The target is Guided entry of tail-anchored proteins factor 1 (GET1), part of the receptor that inserts tail-anchored proteins into the endoplasmic reticulum membrane. The site is a mostly polar helical surface with an exposed methionine, and the binder is an antibody Fv. All structures and binding outcomes here are computed; none has been measured.

Target sequence: LSRVFQKDADQETEMRTEIQNMKMELSTVSMMDEFARYARLERKINKMTDQLKTLGKKCKHVQQDCR

Starting design: VH: QVQLQESGPGLVAPSQSLSITCTVSGFSLTSHNVNWVRQPPGKGLEWLGMIFKDGGTAYNSALKSRLSISKDNSKSQVFLKMNSLHTDDTARYYCARGGKAGLDYWGQGTTVTVSS VL: DIVLTQSPASLSASVGETVTITCRASGNIEDFLAWYQQKQGKSPQLLVYYASKLADGVPSRFSGSGSGTQYSLKINSLQPDDFGSYYCQHTLILPLTFGGGTKLEIK

Structure prediction before any mutation:
Amino acid sequence: LSRVFQKDADQETEMRTEIQNMKMELSTVSMMDEFARYARLERKINKMTDQLKTLGKKCKHVQQDCR
Amino acid sequence: QVQLQESGPGLVAPSQSLSITCTVSGFSLTSHNVNWVRQPPGKGLEWLGMIFKDGGTAYNSALKSRLSISKDNSKSQVFLKMNSLHTDDTARYYCARGGKAGLDYWGQGTTVTVSS
Amino acid sequence: DIVLTQSPASLSASVGETVTITCRASGNIEDFLAWYQQKQGKSPQLLVYYASKLADGVPSRFSGSGSGTQYSLKINSLQPDDFGSYYCQHTLILPLTFGGGTKLEIK
Repeated sequence: LSRVFQKDADQETEMRTEIQNMKMELSTVSMMDEFARYARLERKINKMTDQLKTLGKKCKHVQQDCR
Repeated sequence: QVQLQESGPGLVAPSQSLSITCTVSGFSLTSHNVNWVRQPPGKGLEWLGMIFKDGGTAYNSALKSRLSISKDNSKSQVFLKMNSLHTDDTARYYCARGGKAGLDYWGQGTTVTVSS
Repeated sequence: DIVLTQSPASLSASVGETVTITCRASGNIEDFLAWYQQKQGKSPQLLVYYASKLADGVPSRFSGSGSGTQYSLKINSLQPDDFGSYYCQHTLILPLTFGGGTKLEIK
């Protein structure tokens, strides 16, 4: 149980970091000049954000508070 | 197996331009960002800028009018160009891999001296 | 731009002591903070990322902590190999910045 929660917490950290890296890159892209690239990156961010929410719900179901 | 290696000119005159090449191996430039960092003799680390996996770039606010970062994914090379050099630009220049865990691999750095 | 203020700027300590280095951010960086060690004449090496996660191969006597604007690096049971310079760096928003560094010397 402890090892399983640690693995999920490590995965959560990696996902948060990757989302932040993508947000930083998105801030360098002009929607007016590069709309397709902007939209693609935004969709990646949204998809991983949804995956992170699913991981948080899974943690909550396994343990009352994964704080 | 992940390696980064900087190659630069060594000595450059003031007002000229600096070009440094970072050659990487053990990872793809399409899977990780690359950062440039410099360190003047006896001083701390200064972030210069980065190039993202998908080619976006960002720069240190104080230096951005003089900096340009580009890459060639197929050659596994990242390029730093700095214009209008001053003696204050004398430093060791590093490239470092960015990713999920900060700057996890660094080159050995290359010393650039700006002097007449 | 977010400014990182490290303290102390230099520190002398004996082998076996515990030391703490701090990094204060001018704005909330949401745990997006890394610590680096640089030994004399060498490239920096990553010690800690996301405020508290140890990089691979880093001894457990190193630990990172903090949140918001206040972060710390703690070194328990200081070893001779631990002296050198330590830098924090934030990775929340562009531009990225480093702290001014802390030089750790053996007493």

Residues are numbered sequentially along each chain, not by an antibody scheme. The light chain lies mainly along target Thr13, Arg16 and Gln20, the heavy chain meets target Glu18, Asn21, Glu25 and Arg37, and both touch target Met24. Each mutant is made from, and compared with, the reference: the best design so far.

## Heavy-chain 52

The first mutation is heavy-chain Phe52→Leu, in CDR-H2, where the ring rests on target Met24 and Glu25. The modelled interface deteriorates. No reliable pose emerges, perhaps because leucine cannot replace the broad aromatic surface.

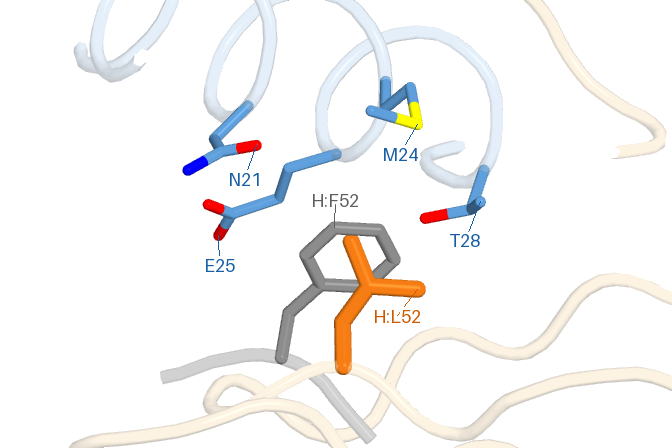
Heavy-chain Phe52→Leu near target Met24 and Glu25, with the old side chain gray, the new one orange and target residues blue. These views use one predicted model apiece and draw its polar contacts as dashes; only those that persist from model to model count as bonds in the text.

## Heavy-chain 99, light-chain 53

Heavy-chain Gly99→Ser accompanies light-chain Lys53→Arg. The glycine backbone hydrogen-bonds to target Asn21, while the lysine pairs with target Asp10 and touches Thr13. Predicted binding is about the same, so the reference stays. Arginine keeps the salt bridge and adds a hydrogen bond to Thr13, but serine makes no lasting contact; gains and losses may cancel.

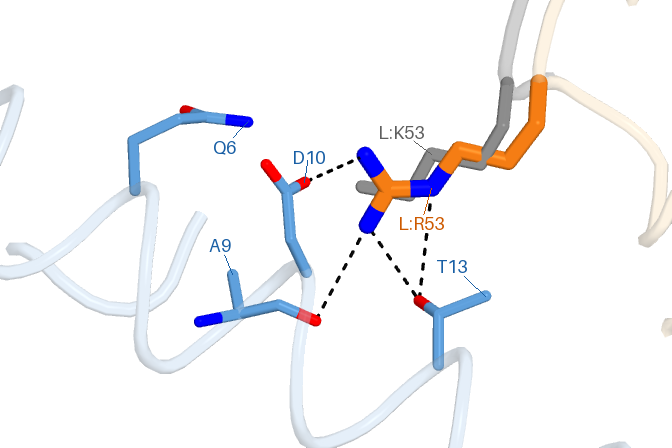
Light-chain Lys53→Arg near target Asp10 and Thr13.

## Heavy-chain 32 and 98

Heavy-chain His32→Tyr and Gly98→Tyr replace CDR-H1 and CDR-H3 residues that have no persistent target contact. The modelled interface improves, and this mutant becomes the reference.

Tyr98 lies against target Asn21 and Met24, while Tyr32 stays unengaged. Heavy-chain Asn33 gains a hydrogen bond to Asn21 and heavy-chain Ala101 meets target Thr17, although several backbone hydrogen bonds disappear. Filling the space beside Met24 is a plausible explanation, but neither mutation is tested alone.

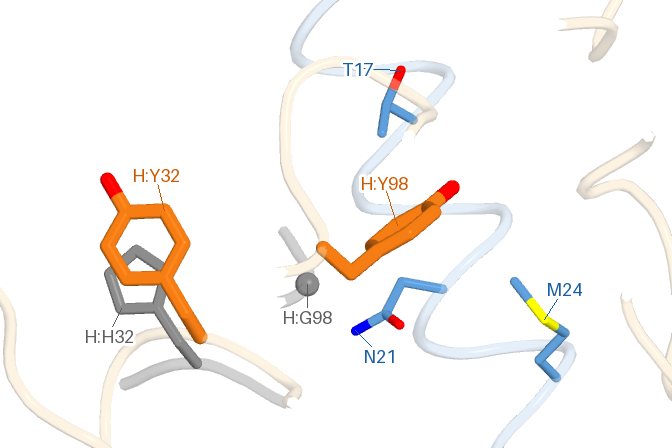
Heavy-chain Gly98→Tyr and His32→Tyr with target Thr17, Asn21 and Met24.

## Light-chain 92

Light-chain Leu92→Phe alters a CDR-L3 residue that packs against target Gln20 and hydrogen-bonds to it through the backbone. The mutation is expected to help and is carried forward. Both interactions persist, so the contacts alone do not explain the gain; a flat ring may cover the glutamine side chain better.

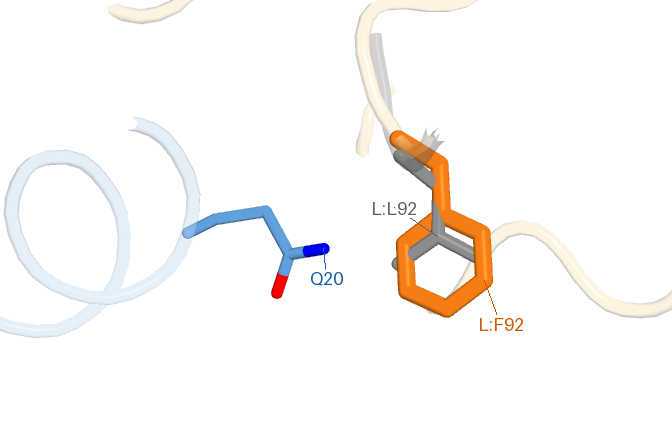
Light-chain Leu92→Phe beside target Gln20.

## Heavy-chain 102

Heavy-chain Gly102→Ala adds a methyl group at a CDR-H3 position with no steady hold on the target. The prediction hardly moves, and the reference stands. Alanine makes no contact either, which probably explains the indifference.

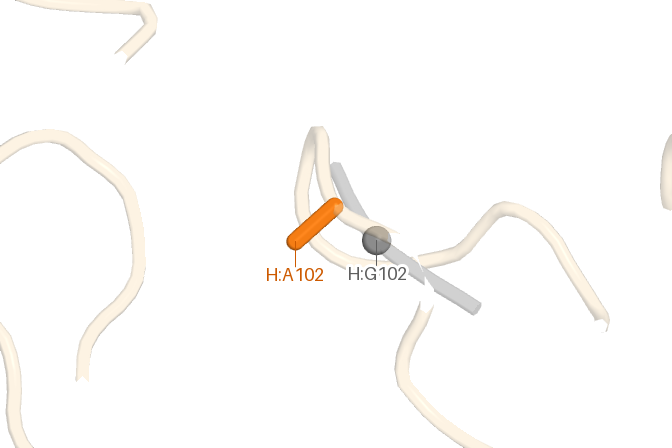
Heavy-chain Gly102→Ala, with no target residue close enough to draw.

## Heavy-chain 52 and 101, light-chain 95

Heavy-chain Phe52→Trp and Ala101→Gly join light-chain Pro95→Ser. Phe52 now touches target Asn21, Met24 and Glu25, Ala101 touches Thr17, and Pro95 has no regular contact. By the model, this mutant is much less likely to bind. Its placement is uncertain. Removing proline and introducing glycine could loosen both CDR3 loops, though the effects cannot be separated.

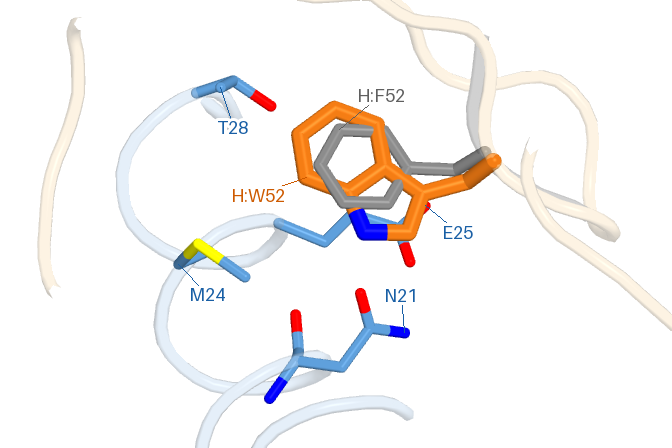
Heavy-chain Phe52→Trp, overlaid on the reference pose, with target Asn21, Met24, Glu25 and Thr28.

## Heavy-chain 52 and 100

Heavy-chain Phe52→Trp, at the ring over target Asn21, Met24 and Glu25, is now paired with heavy-chain Lys100→Asn, at a lysine without a stable partner. The pair is expected to hurt. The antibody docks differently, with Trp52 on target Met31 and Phe35 and Asn100 hydrogen-bonded to target Asn46. This arrangement appears to be a poorer substitute for the original.

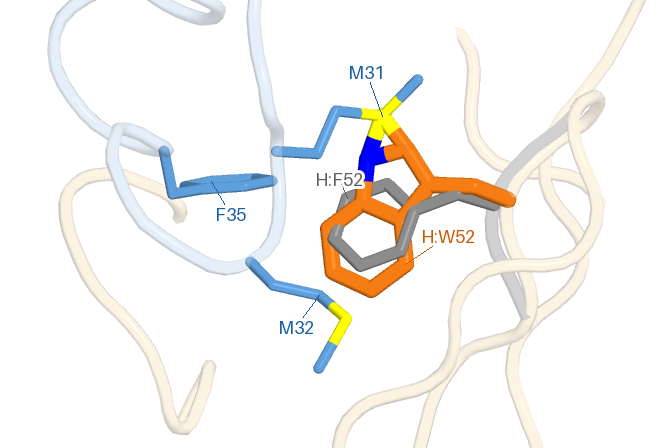
Heavy-chain Phe52→Trp, with the two binders overlaid, near target Met31, Met32 and Phe35.

## Heavy-chain 52 alone

Here heavy-chain Phe52→Trp is the only mutation, enlarging the same ring over target Asn21, Met24 and Glu25. Modelled binding is essentially unchanged, and the mutation is not adopted.

Tryptophan hydrogen-bonds to Asn21, including its backbone, and extends the packing to target Thr28. Heavy-chain Tyr98 loses its contact with Asn21, possibly offsetting this. Tryptophan by itself therefore does not account for the two preceding losses.

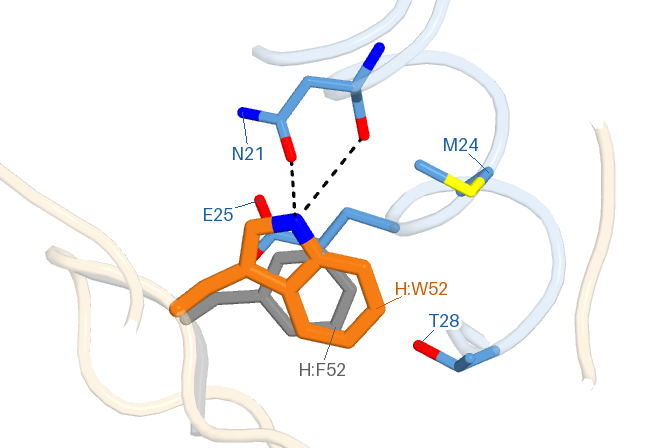
Heavy-chain Phe52→Trp with target Asn21, Met24, Glu25 and Thr28.

## Heavy-chain 54 and 56, light-chain 92

Heavy-chain Asp54→Gly and Gly56→Ile come with light-chain Phe92→Pro. Asp54 forms a salt bridge with target Arg37 but sits near the like-charged Glu25; Gly56 grazes both, and Phe92 holds target Gln20. The modelled interface deteriorates sharply, leaving no dependable pose. Proline removes the ring and constrains the backbone, while isoleucine may crowd CDR-H2; any of the three mutations could contribute.

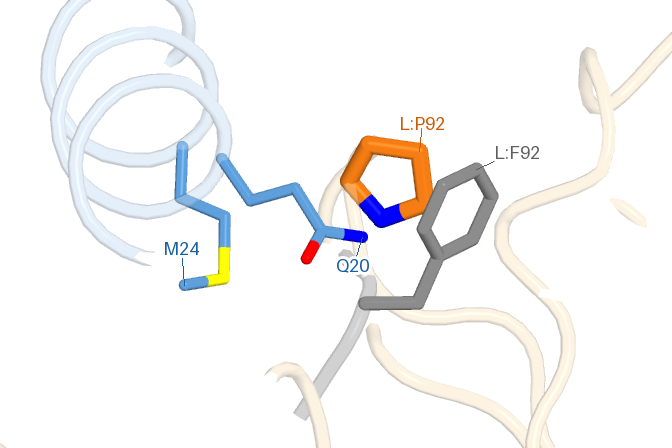
Light-chain Phe92→Pro near target Gln20 and Met24.

## Heavy-chain 100

Heavy-chain Lys100→Asn is tested alone, replacing the unpartnered lysine. The mutant is about as likely to bind, by the model, and the reference is retained. Yet the pose changes, with Asn100 again bonding to target Asn46. This mutation thus probably drove the earlier shift, and similar outcomes can conceal different interfaces.

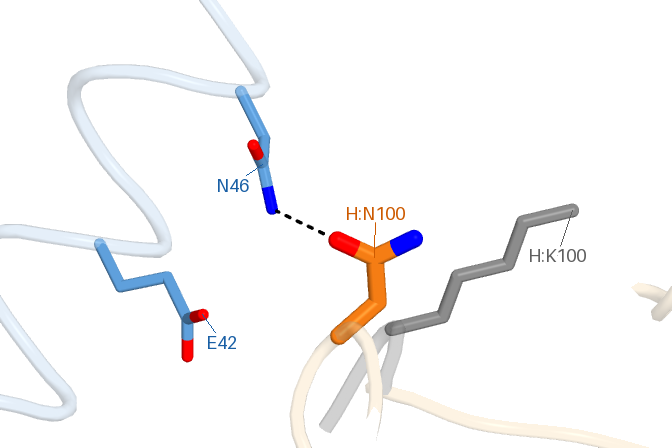
Heavy-chain Lys100→Asn, with the two binders overlaid, near target Glu42 and Asn46.

## Heavy-chain 56, light-chain 92

Heavy-chain Gly56→Tyr replaces the glycine skimming target Glu25 and Arg37, and light-chain Phe92→Leu removes the ring on target Gln20. Together they are expected to hurt considerably.

Tyr56 packs against and hydrogen-bonds to target Glu34 and Arg37, while Leu92 retains only the backbone bond to Gln20. Reversing an earlier gain probably explains part of the loss, and the new tyrosine contacts do not compensate.

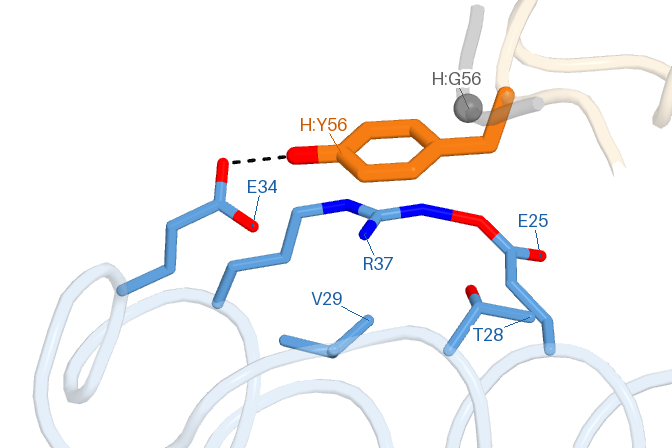
Heavy-chain Gly56→Tyr among target Glu25, Glu34 and Arg37.

## Heavy-chain 52, 54 and 99

This mutant combines heavy-chain Phe52→Trp, Asp54→Ser and Gly99→Met. Phe52 covers target Asn21, Met24 and Glu25, Asp54 lies between Glu25 and Arg37, and Gly99 no longer makes a steady contact. The model finds it more likely to bind, and it becomes the reference.

Trp52 again bonds to Asn21 and reaches Thr28, Ser54 hydrogen-bonds to Glu25, and Met99 has no consistent partner. Heavy-chain Lys100 gains a salt bridge with target Glu14, while light-chain Lys53 loses its bridge to Asp10. Since tryptophan alone was neutral, the gain seems to require at least one other mutation. Exchanging charge repulsion at Glu25 for a hydrogen bond is a reasonable candidate.

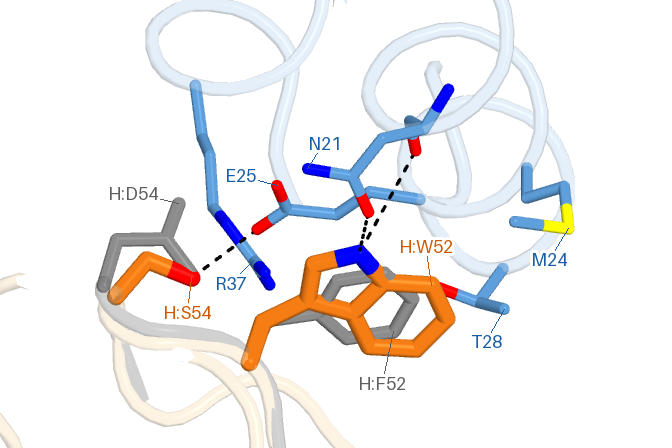
Heavy-chain Phe52→Trp and Asp54→Ser with target Asn21, Met24, Glu25, Thr28 and Arg37.

## Heavy-chain 52 and 100, light-chain 94

Heavy-chain Trp52→Ile and Lys100→Ile are combined with light-chain Leu94→Tyr. Trp52 spans target Asn21 to Thr28, Lys100 pairs with Glu14, and Leu94 touches Met24. Predicted binding falls steeply, and no convincing pose is found. Isoleucine can supply neither the ring nor the charge, and tyrosine may crowd Met24, but their shares are unknown.

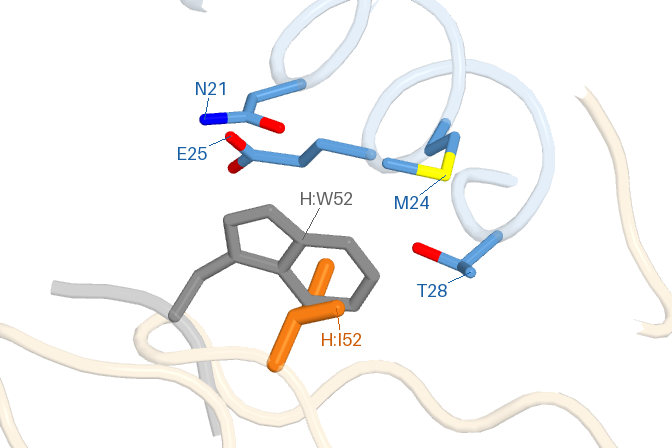
Heavy-chain Trp52→Ile near target Asn21, Met24, Glu25 and Thr28.

## Heavy-chain 54, light-chain 49

Heavy-chain Ser54→Asn changes the hydrogen-bond partner of target Glu25, and light-chain Tyr49→Thr changes a framework residue that brushes Thr13. The modelled interface deteriorates greatly. Asn54 scarcely reaches Glu25, Thr49 makes no steady contact, and heavy-chain Trp52 loses its bond to the Asn21 backbone. Asparagine may fit poorly here, or Tyr49 may support the neighbouring loops.

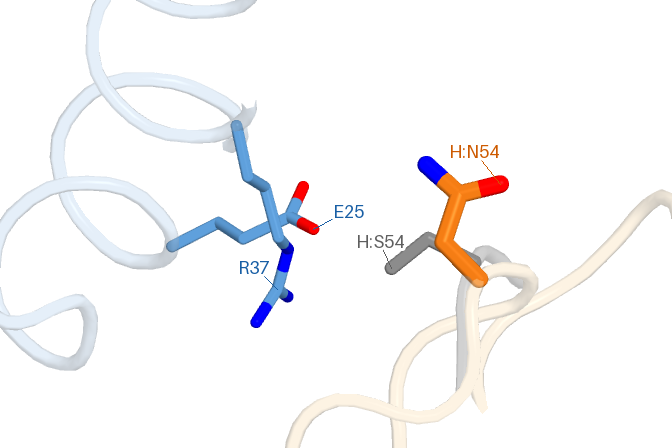
Heavy-chain Ser54→Asn near target Glu25 and Arg37.

## Heavy-chain 98, light-chain 92

Heavy-chain Tyr98→Trp and light-chain Phe92→Ile replace the rings on target Asn21 and Met24 and on Gln20, respectively. The mutant is less likely to bind, by the model. Trp98 bonds to Asn21 but leaves Met24, and heavy-chain Asn33 and Trp52 lose their bonds to Asn21. Ile92 keeps only the backbone bond to Gln20. Both disturbed hydrogen bonding and reduced packing may contribute.

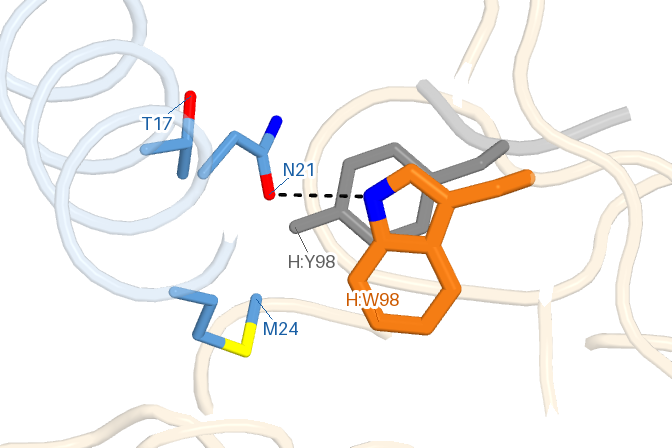
Heavy-chain Tyr98→Trp with target Thr17, Asn21 and Met24.

## Heavy-chain 52 and 98, light-chain 53

Heavy-chain Trp52→Phe and Tyr98→Leu shrink two rings that contact target Asn21 and Met24, while light-chain Lys53→Arg alters a residue resting on Thr13. The combination is expected to hurt. Phe52 lacks the Asn21 bonds, Leu98 makes only glancing contact there, and packing on target Arg16 and Thr17 diminishes. Arg53 bonds to Asp10 and Thr13, but this peripheral gain apparently cannot offset the central losses.

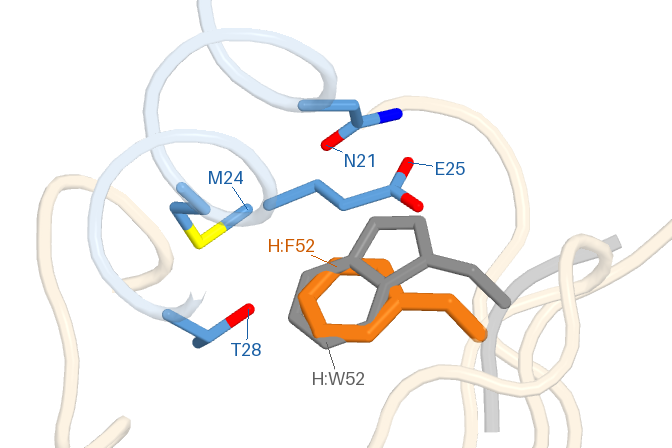
Heavy-chain Trp52→Phe with target Asn21, Met24, Glu25 and Thr28.

## The resulting design

The best design carries heavy-chain His32→Tyr, Phe52→Trp, Asp54→Ser, Gly98→Tyr and Gly99→Met, with light-chain Leu92→Phe. Its interface is modelled with confidence, and it is predicted to be far more likely to bind than the starting design.

Final design: VH: QVQLQESGPGLVAPSQSLSITCTVSGFSLTSYNVNWVRQPPGKGLEWLGMIWKSGGTAYNSALKSRLSISKDNSKSQVFLKMNSLHTDDTARYYCARYMKAGLDYWGQGTTVTVSS VL: DIVLTQSPASLSASVGETVTITCRASGNIEDFLAWYQQKQGKSPQLLVYYASKLADGVPSRFSGSGSGTQYSLKINSLQPDDFGSYYCQHTFILPLTFGGGTKLEIK

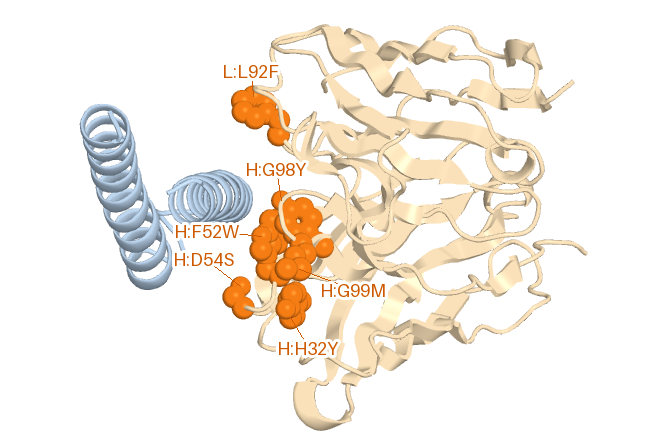
The final complex, with the target pale blue, the binder pale orange and side chains that differ from the start as orange spheres.

The predictions favor aromatic side chains around target Gln20, Asn21 and Met24: phenylalanine at light-chain 92, tyrosine at heavy-chain 98, and tryptophan or phenylalanine at heavy-chain 52. The best design supports these with heavy-chain Asn33 at Asn21, a small neutral hydrogen-bond donor at heavy-chain 54 facing Glu25, and a positive charge at heavy-chain 100 facing Glu14. Light-chain Phe32 and Tyr50 cover the helix around Arg16 and Thr17, and light-chain Leu94 touches Met24.

The predictions disfavor aliphatic replacements for the three central rings and bulky residues at heavy-chain 56, although most of that evidence comes from combined mutations. Extra contacts at the edges, toward target Asp10 or Glu34, bring no predicted gain in the mutants that make them.